A glutamate on a loop of the bacterial large ribosomal subunit protein uL24 sits where both chains of an antibody Fv can reach it, flanked by strands bearing hydrophobic and charged side chains. This protein is the target, and the Fv is the binder. Every structure and change in binding described here is a computational prediction, not an experimental observation.

Target sequence: MAKLKLKSGDSVIVTAGDHKGMEGTVLRVFLEKNKAIVEGVNLVKKHEKPSAANPQGGITEKEAPIHISNLSLKDPKSGEATRVGYKMEGDKKVRFAKKSNQVL

Starting design: VH: QVQLVQSGAEVKKPGSSVKVSCKASGGSFSKSAISWVRQAPGQGLEYLGWIGAKYGTTKYNEKFKGRVTITADKSTSTAYMELSSLRSEDTAVYYCARSLQRWGPNANGFEYWGQGTMVTVSS VL: DVVMTQSPLSLPVTLGQPASISCRSSQSLQDEYGINYLYWFQQRPGQSPRRLIYKASFRDSGVPDRFSGSGSGTDFTLKISRVEAEDVGVYYCMQNFQEPVTFGQGTKLEIK

Computed backbone of the complex, before any changes:
Amino acid sequence: MAKLKLKSGDSVIVTAGDHKGMEGTVLRVFLEKNKAIVEGVNLVKKHEKPSAANPQGGITEKEAPIHISNLSLKDPKSGEATRVGYKMEGDKKVRFAKKSNQVL
Amino acid sequence: QVQLVQSGAEVKKPGSSVKVSCKASGGSFSKSAISWVRQAPGQGLEYLGWIGAKYGTTKYNEKFKGRVTITADKSTSTAYMELSSLRSEDTAVYYCARSLQRWGPNANGFEYWGQGTMVTVSS
Amino acid sequence: DVVMTQSPLSLPVTLGQPASISCRSSQSLQDEYGINYLYWFQQRPGQSPRRLIYKASFRDSGVPDRFSGSGSGTDFTLKISRVEAEDVGVYYCMQNFQEPVTFGQGTKLEIK
């Protein structure tokens, strides 16, 4: 039984939740929590008070973890969300986009 | 596709100031951070500061404090860098660079770069 | 300021051979999620810098796969698996984890 497993470097689309429709590259996967950091997705505000190390302070944004159930891999050909299958290329198991049959 | 177009070359006298513009097109300006970096002839890259267009946050390299001012005009999608009290060592190519505003006041990836603006300071 | 130290500063390479550039930071560039705020840029002669690698190991769109980044914390490496003539230029590492943003000194890659 194959389950979708995200890897760092994957191109993904947010398919559910508050960030639906956004896209990005997976930067980190947290397997035990079923979460990932996706570049540009789930930005949260961070208020930095003025300090010796950062005397200007300010408001910035940073990616927070998002649950992988909200993510689908992006089909390389169509650019749309795709389901994932597995097949063998030589002696290696690879993921492929079921929508276009492209190796992921 | 973000494109950054900078104003033309400038020749300035010591003690004067220069204001370089950086017009962004493509993508959302309001989600961008615009950074300024310079490169003296034959030298490496030196960071001046940035402005986040969404919140108006500015951060400056303390090396340039009191001499550099970075601003942005959302209505024209243009950022500006003004350097005052010019010295001959300020002779350099000045670049603007764009990134998504992200982690902390330093959330610059410098994803897109302008073509550069040569500023020559000579008497 | 975080000091970024590149090695070597000059890198003559024979066409088709690999090249490796080291970047070391005076402080960790890794956040609480394990993400490294380290970037690699290429500046070809007479051109603006171009980002090659973001977040230590992710290649930008349009960057050839012969370029790769690795490392974490304070030690990072840019590798070119087979140097081509178009790879001539100066390579910079950069960090944006701590203010101010700082660059390495640059590594000039030349063809022997």

Binder residues are marked HC for the heavy chain or LC for the light chain, and unmarked residues belong to the target. Numbering runs sequentially along each chain.

At the start, that glutamate, Glu39, forms a salt bridge with HC Arg102 and a hydrogen bond with LC Tyr54. The backbone of HC Trp103 pairs with that of Glu61, while the light chain covers Leu27, Phe30 and Ile37 and offers acidic side chains to Lys62.

What does glutamine in place of HC Gly109 do?

It is expected to enhance affinity, and this becomes the best design so far. The glycine, in CDR-H3, has no lasting contact, whereas the glutamine's amide hydrogen bonds to Glu39. The binder also shifts: LC Glu32 gains a salt bridge with Lys46, HC Tyr55 leaves Ile59, and HC Pro105 leaves Thr60. The benefit may come from the new bond, the repositioning or both.

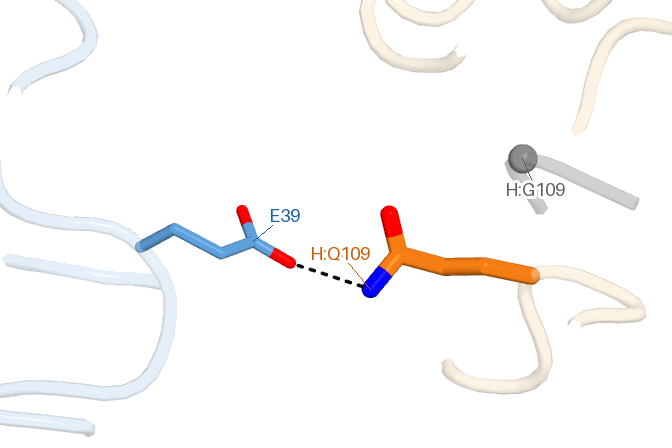
Glutamine (orange) in place of HC Gly109 (gray), with the target's Glu39 (blue). The close-ups each come from a single predicted structure, whose polar contacts are dashed; a bond that most other predictions lack is treated as absent in the text.

What follows from arginine in place of HC Lys59, asparagine in place of HC Gly104 and alanine in place of LC Gly34?

The predicted effect is negative, so none is kept. In CDR-H2, the arginine trades the lysine's hydrogen bond to Gln56 for packing there and bonds to Asn54 and the Gly57 backbone. The asparagine rests against Glu61 and the alanine against Arg28, where the glycines offered little. However, LC Glu32 loses its bridge to Lys46. That loss, or reduced loop flexibility, may outweigh the added contacts.

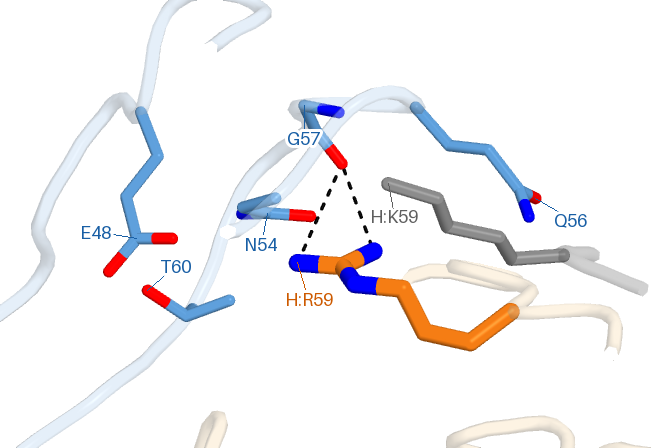
Arginine in place of HC Lys59 near Asn54, Gln56 and Gly57, with the earlier binder overlaid on the new pose.

How does glycine in place of HC Asn106 fare?

This substitution is expected to reduce affinity and is dropped. The CDR-H3 asparagine only grazes Thr60, and glycine makes no lasting contact, so the contacts do little to explain the result.

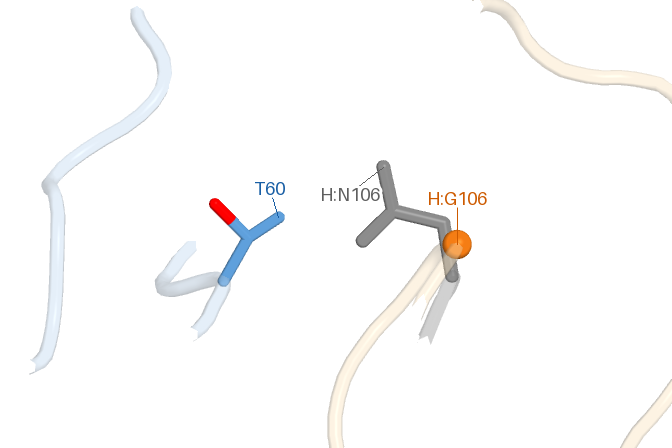
Glycine in place of HC Asn106, beside Thr60.

What about glutamine in place of HC Lys59, with tyrosine in place of both LC Glu32 and LC Gln98?

Together they have a negative predicted effect and are set aside. HC Gln59 touches Gln56 without the lysine's hydrogen bond. In CDR-L1, LC Tyr32 gives up the salt bridges to Lys46 and Lys62, and LC Asp31 also loses its bridge to Lys62. New contacts, from LC Tyr98 and the LC Glu99 backbone to Ala53 and from HC Trp103 to Ile59, apparently fail to compensate.

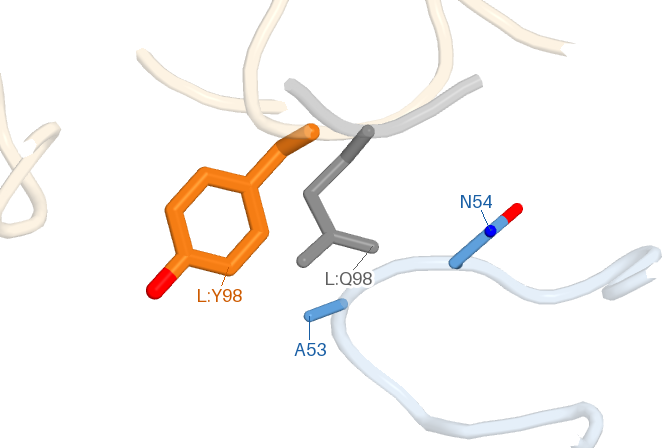
Tyrosine in place of LC Gln98, with Ala53 and Asn54.

What comes of proline in place of HC Leu100, leucine in place of HC Trp103 and serine in place of LC Glu32?

The predicted effect is positive, and all three join the best design so far. In CDR-H3, the tryptophan lay against Lys45 and Glu61. The smaller leucine also reaches Ile59 and Thr60, and its backbone hydrogen bonds to Glu61, restoring the pairing present at the start. HC Asn106 gains a bond to the Glu61 backbone too.

Neither residue at HC 100 holds a contact, LC Ser32 forfeits the bridges to Lys46 and Lys62, and HC Gln109 loses its bond to Glu39. A closer fit along the target strand plausibly outweighs these losses, though the trial isolates no single substitution.

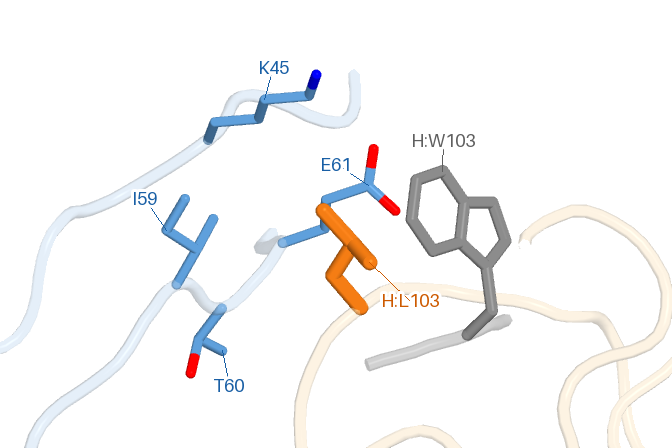
Leucine in place of HC Trp103, with Lys45, Ile59, Thr60 and Glu61.

What happens with arginine in place of HC Tyr55 and asparagine in place of both HC Gly104 and LC Phe58?

They are expected to reduce affinity greatly and are discarded. The variant cannot be placed reliably on the target, so its contacts are unknown. Beforehand, the two HC residues made little or no contact, while LC Phe58 in CDR-L2 covered Gly9, Thr25 and Leu27. Losing that ring is one possible cause.

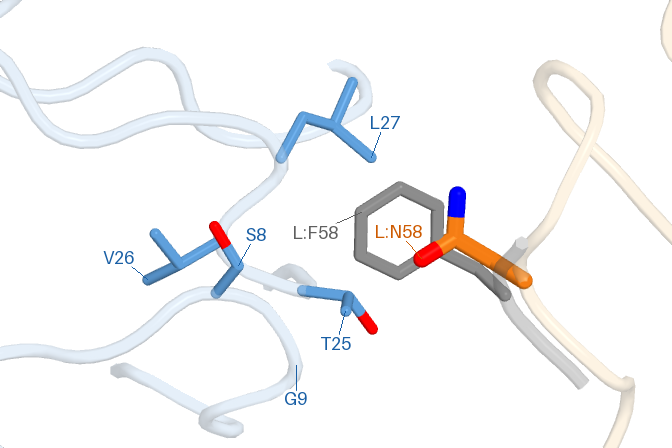
Asparagine in place of LC Phe58, with Gly9, Thr25 and Leu27.

How does the design respond to tyrosine in place of LC Lys55?

The predicted effect is negative, and lysine stays. This CDR-L2 residue forms a salt bridge with Glu39. Tyrosine instead lies against Leu27 and Glu39, and LC Phe58 picks up Ser8. Extra packing seems a poor exchange for a positive charge beside the carboxylate.

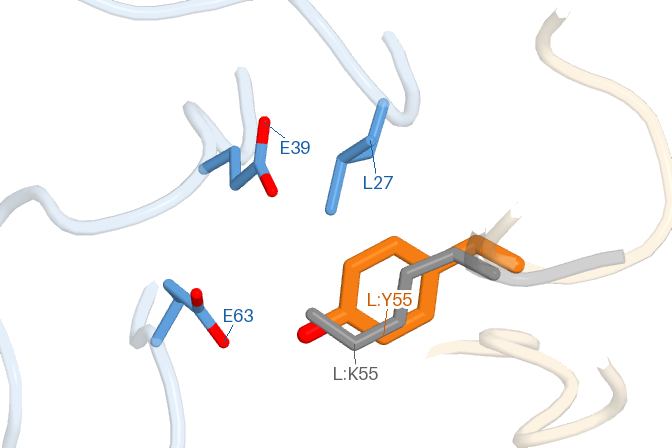
Tyrosine in place of LC Lys55, with Leu27, Glu39 and Glu63.

And phenylalanine in place of LC Tyr54?

Removing the hydroxyl is expected to enhance affinity, so the substitution enters the best design so far. This framework position keeps its contact with Glu39 and now packs against Thr25 instead of hydrogen bonding to it. A polar group must shed water to enter an interface, and this bond may not have repaid that cost.

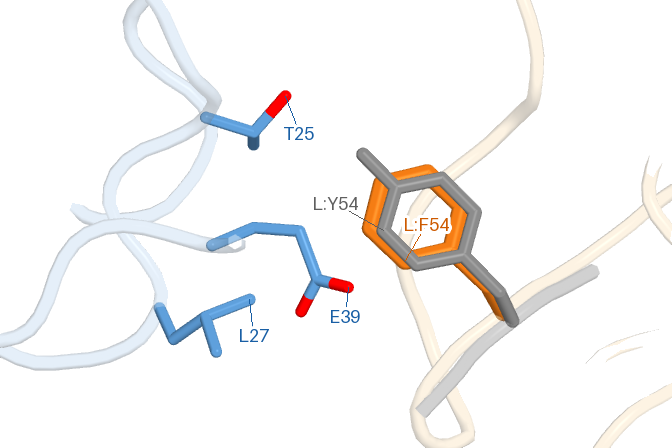
Phenylalanine in place of LC Tyr54, with Thr25, Leu27 and Glu39.

What does histidine in place of LC Phe58 do?

It is expected to reduce affinity and is not retained. Phenylalanine spans Ser8, Gly9, Thr25 and Leu27, but the smaller, more polar ring covers only the latter two. Elsewhere, HC Lys59 loses its bond to Gln56. The patch appears to prefer a broad nonpolar face.

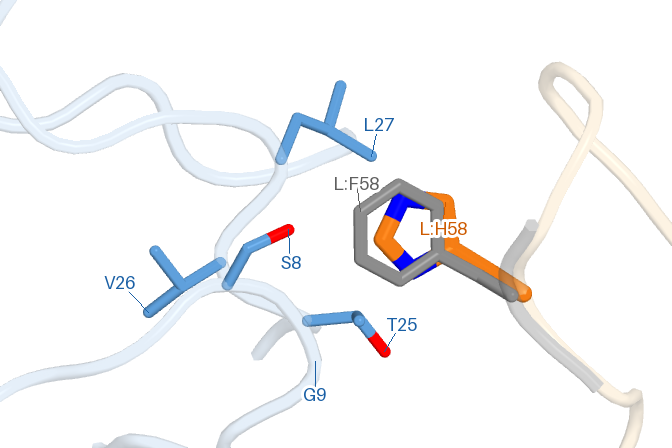
Histidine in place of LC Phe58, with Ser8, Gly9, Thr25 and Leu27.

What results from tryptophan in place of HC Leu103, glycine in place of HC Gln109 and tyrosine in place of LC Phe54?

The predicted effect is strongly negative, leaving the best design so far unchanged. No dependable binding arrangement emerges. These reversions remove the leucine lying along Lys45, Ile59 and Glu61, the glutamine grazing Glu39 and the phenylalanine against Thr25 and Glu39. Only HC Pro100 still differs from the start, so the proline alone does not appear to sustain the earlier gains.

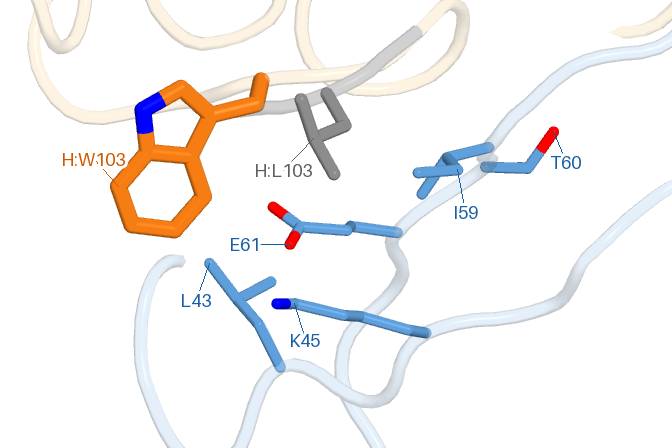
Tryptophan in place of HC Leu103, with Lys45, Ile59 and Glu61.

How do tyrosine in place of HC Arg102, phenylalanine in place of LC Ile35 and serine in place of LC Gln98 fare?

This set is expected to reduce affinity sharply and is dropped. The arginine, in CDR-H3, had bridged Glu39 and Glu63 while resting on Leu43. The isoleucine had touched Leu27, and the CDR-L3 glutamine had bonded to the Ala53 backbone. The variant's position is too uncertain to assign new contacts, so the lost charge is only a suspect.

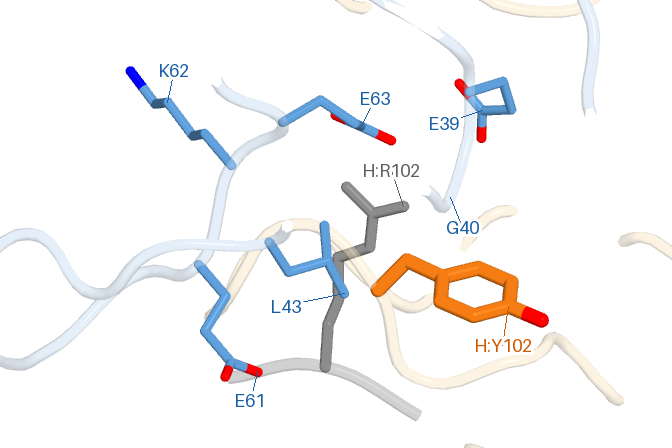
Tyrosine in place of HC Arg102, overlaid on the earlier design's pose, with Glu39, Leu43 and Glu63.

What about glutamate in place of LC Phe58?

Its predicted effect is strongly negative, and phenylalanine remains. No reliable complex is modelled. Glutamate would bring a charge to the uncharged patch of Ser8, Gly9, Thr25 and Leu27 that the ring covered. Along with the histidine and asparagine trials, this suggests the position needs hydrophobic bulk.

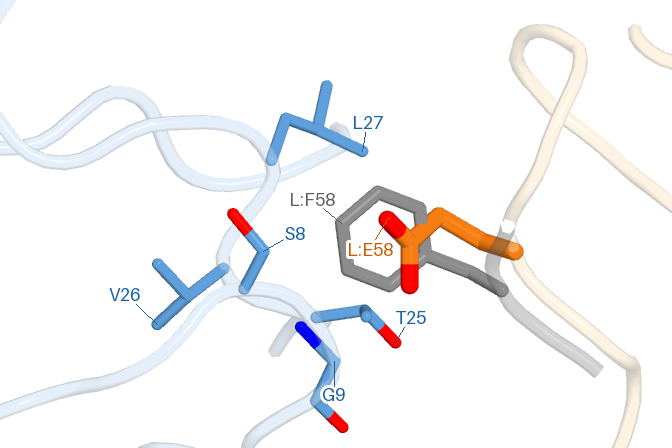
Glutamate in place of LC Phe58, with Ser8, Gly9, Thr25 and Leu27.

What happens with tyrosine in place of HC Arg102, serine in place of HC Leu103 and asparagine in place of LC Asp31?

A large reduction in affinity is expected, and none is carried forward. The tyrosine loses the bridges to Glu39 and Glu63 and merely brushes Met22 and Leu43. The serine lets go of Lys45, Ile59 and Glu61, and the asparagine loses a faint contact with Lys62.

The binder shifts, gaining contacts from HC Gln101 to Glu23, HC Pro105 to Glu61 and HC Gln109 to Glu39, while HC Lys59 and HC Asn106 lose their hydrogen bonds. CDR-H3 seems to have lost its anchoring, though any of the substitutions could contribute.

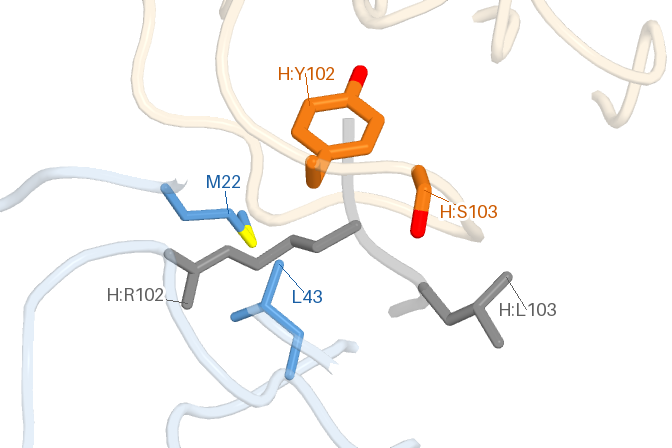
Tyrosine in place of HC Arg102 and serine in place of HC Leu103, with Met22 and Leu43 and the earlier binder overlaid on the new pose.

What is the effect of alanine in place of LC Asp31?

It is predicted to be strongly negative, so aspartate is kept. Both side chains only skim Lys62, and LC Gln98 even gains contact with Asn54, so the contacts do not account for the drop. The aspartate might attract the lysine from a distance or help shape CDR-L1.

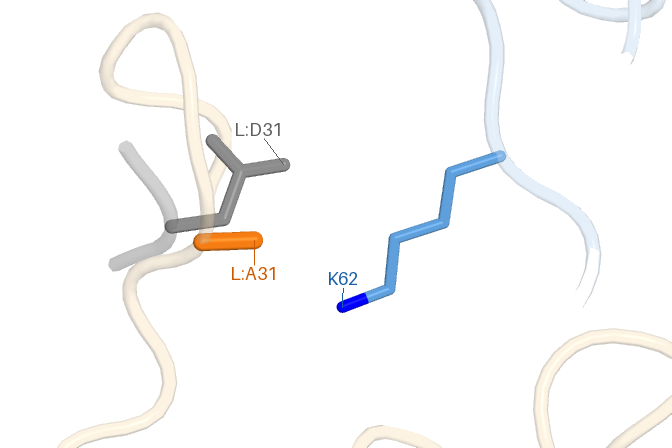
Alanine in place of LC Asp31, beside Lys62.

How does asparagine in place of HC Leu103 compare?

It is expected to reduce affinity, and leucine stays. Asparagine preserves the hydrogen bonds and packing with Glu61 but loses Lys45 and Ile59. Because the two side chains are similar in size, the result points to the value of nonpolar contact with the isoleucine and the lysine's hydrocarbon stem.

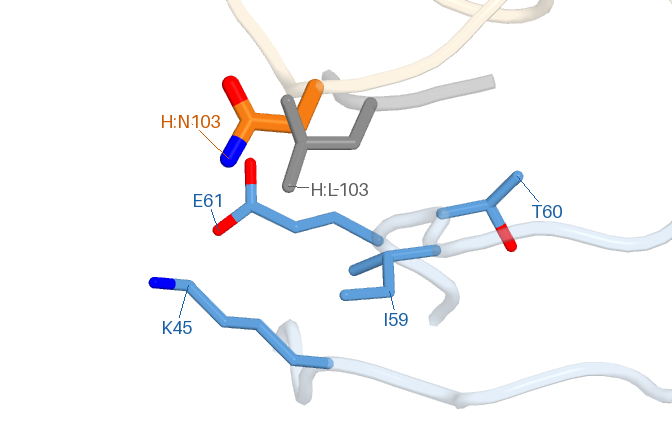
Asparagine in place of HC Leu103, with Lys45, Ile59 and Glu61.

And threonine in place of LC Lys55?

The predicted effect is negative, so it is not adopted. Lysine lies along Leu27 and pairs with Glu39, whereas the short, neutral threonine scarcely reaches Leu27. HC Arg102 loses its own bridge to Glu39 as well. As with tyrosine here, removing the charge probably matters.

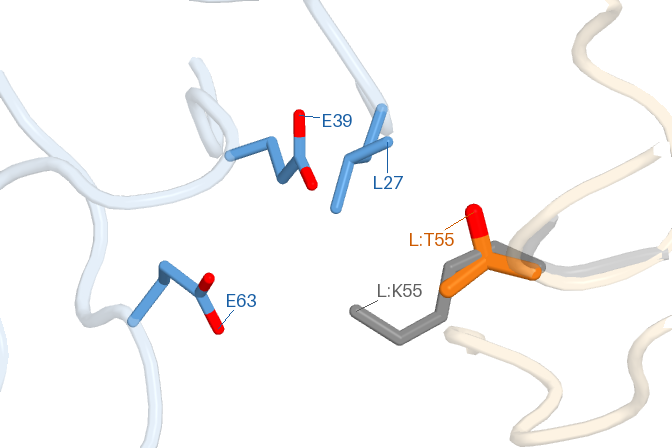
Threonine in place of LC Lys55, with Leu27, Glu39 and Glu63.

What comes of tyrosine in place of HC Arg102, serine in place of HC Asn106 and glutamate in place of LC Gln30?

The combination is expected to reduce affinity greatly and is discarded. Tyrosine fits against Leu43 and Glu63 and hydrogen bonds to Glu63 and the Gly40 backbone, but cannot reproduce the arginine's salt bridges. Serine loses the bond to the Glu61 backbone, and LC 30 has no stable contact either way. Every trial with this tyrosine fares much worse, although none tests it alone.

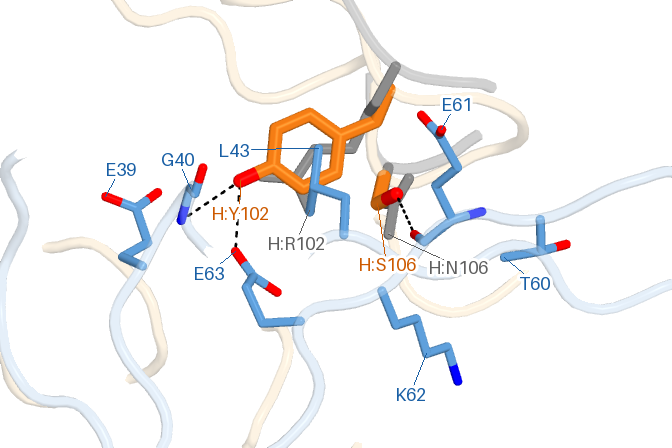
Tyrosine in place of HC Arg102 and serine in place of HC Asn106, with Glu39, Gly40, Leu43, Glu61 and Glu63.

Which design is best overall?

It carries HC Pro100, HC Leu103, HC Gln109, LC Ser32 and LC Phe54. Together these are expected to enhance affinity greatly over the start, and the interface is modelled with confidence.

Final design: VH: QVQLVQSGAEVKKPGSSVKVSCKASGGSFSKSAISWVRQAPGQGLEYLGWIGAKYGTTKYNEKFKGRVTITADKSTSTAYMELSSLRSEDTAVYYCARSPQRLGPNANQFEYWGQGTMVTVSS VL: DVVMTQSPLSLPVTLGQPASISCRSSQSLQDSYGINYLYWFQQRPGQSPRRLIFKASFRDSGVPDRFSGSGSGTDFTLKISRVEAEDVGVYYCMQNFQEPVTFGQGTKLEIK

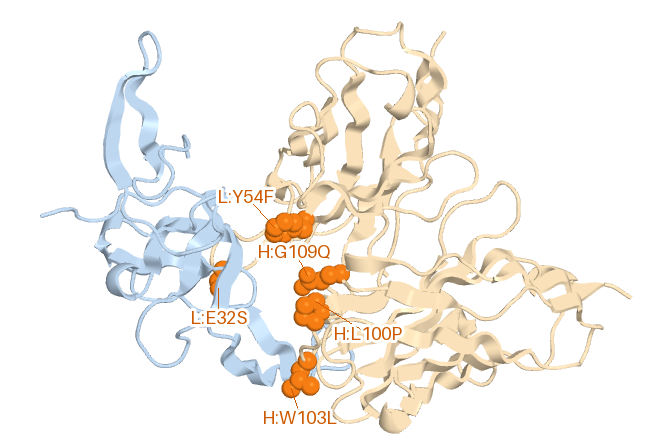
The final complex, with the target pale blue, the binder pale orange and side chains that differ from the start as orange spheres.

What does this target want from a binder?

The predictions favor positive charge around Glu39, supplied by LC Lys55 and by HC Arg102, which also reaches Glu63. They favor a medium-sized hydrophobic side chain at HC 103, covering Lys45 and Ile59 while its backbone pairs with Glu61, supported by HC Asn106. On the surface around Thr25 and Leu27 they favor phenylalanine at LC 54 and LC 58, with LC Tyr33 and LC Ile35 extending the hydrophobic cover. LC Asp31 is worth keeping despite its slight contact.

They disfavor polar or charged replacements at LC 58, polar ones at HC 103, and giving up the salt bridges to Glu39 in exchange for packing or neutral hydrogen bonds.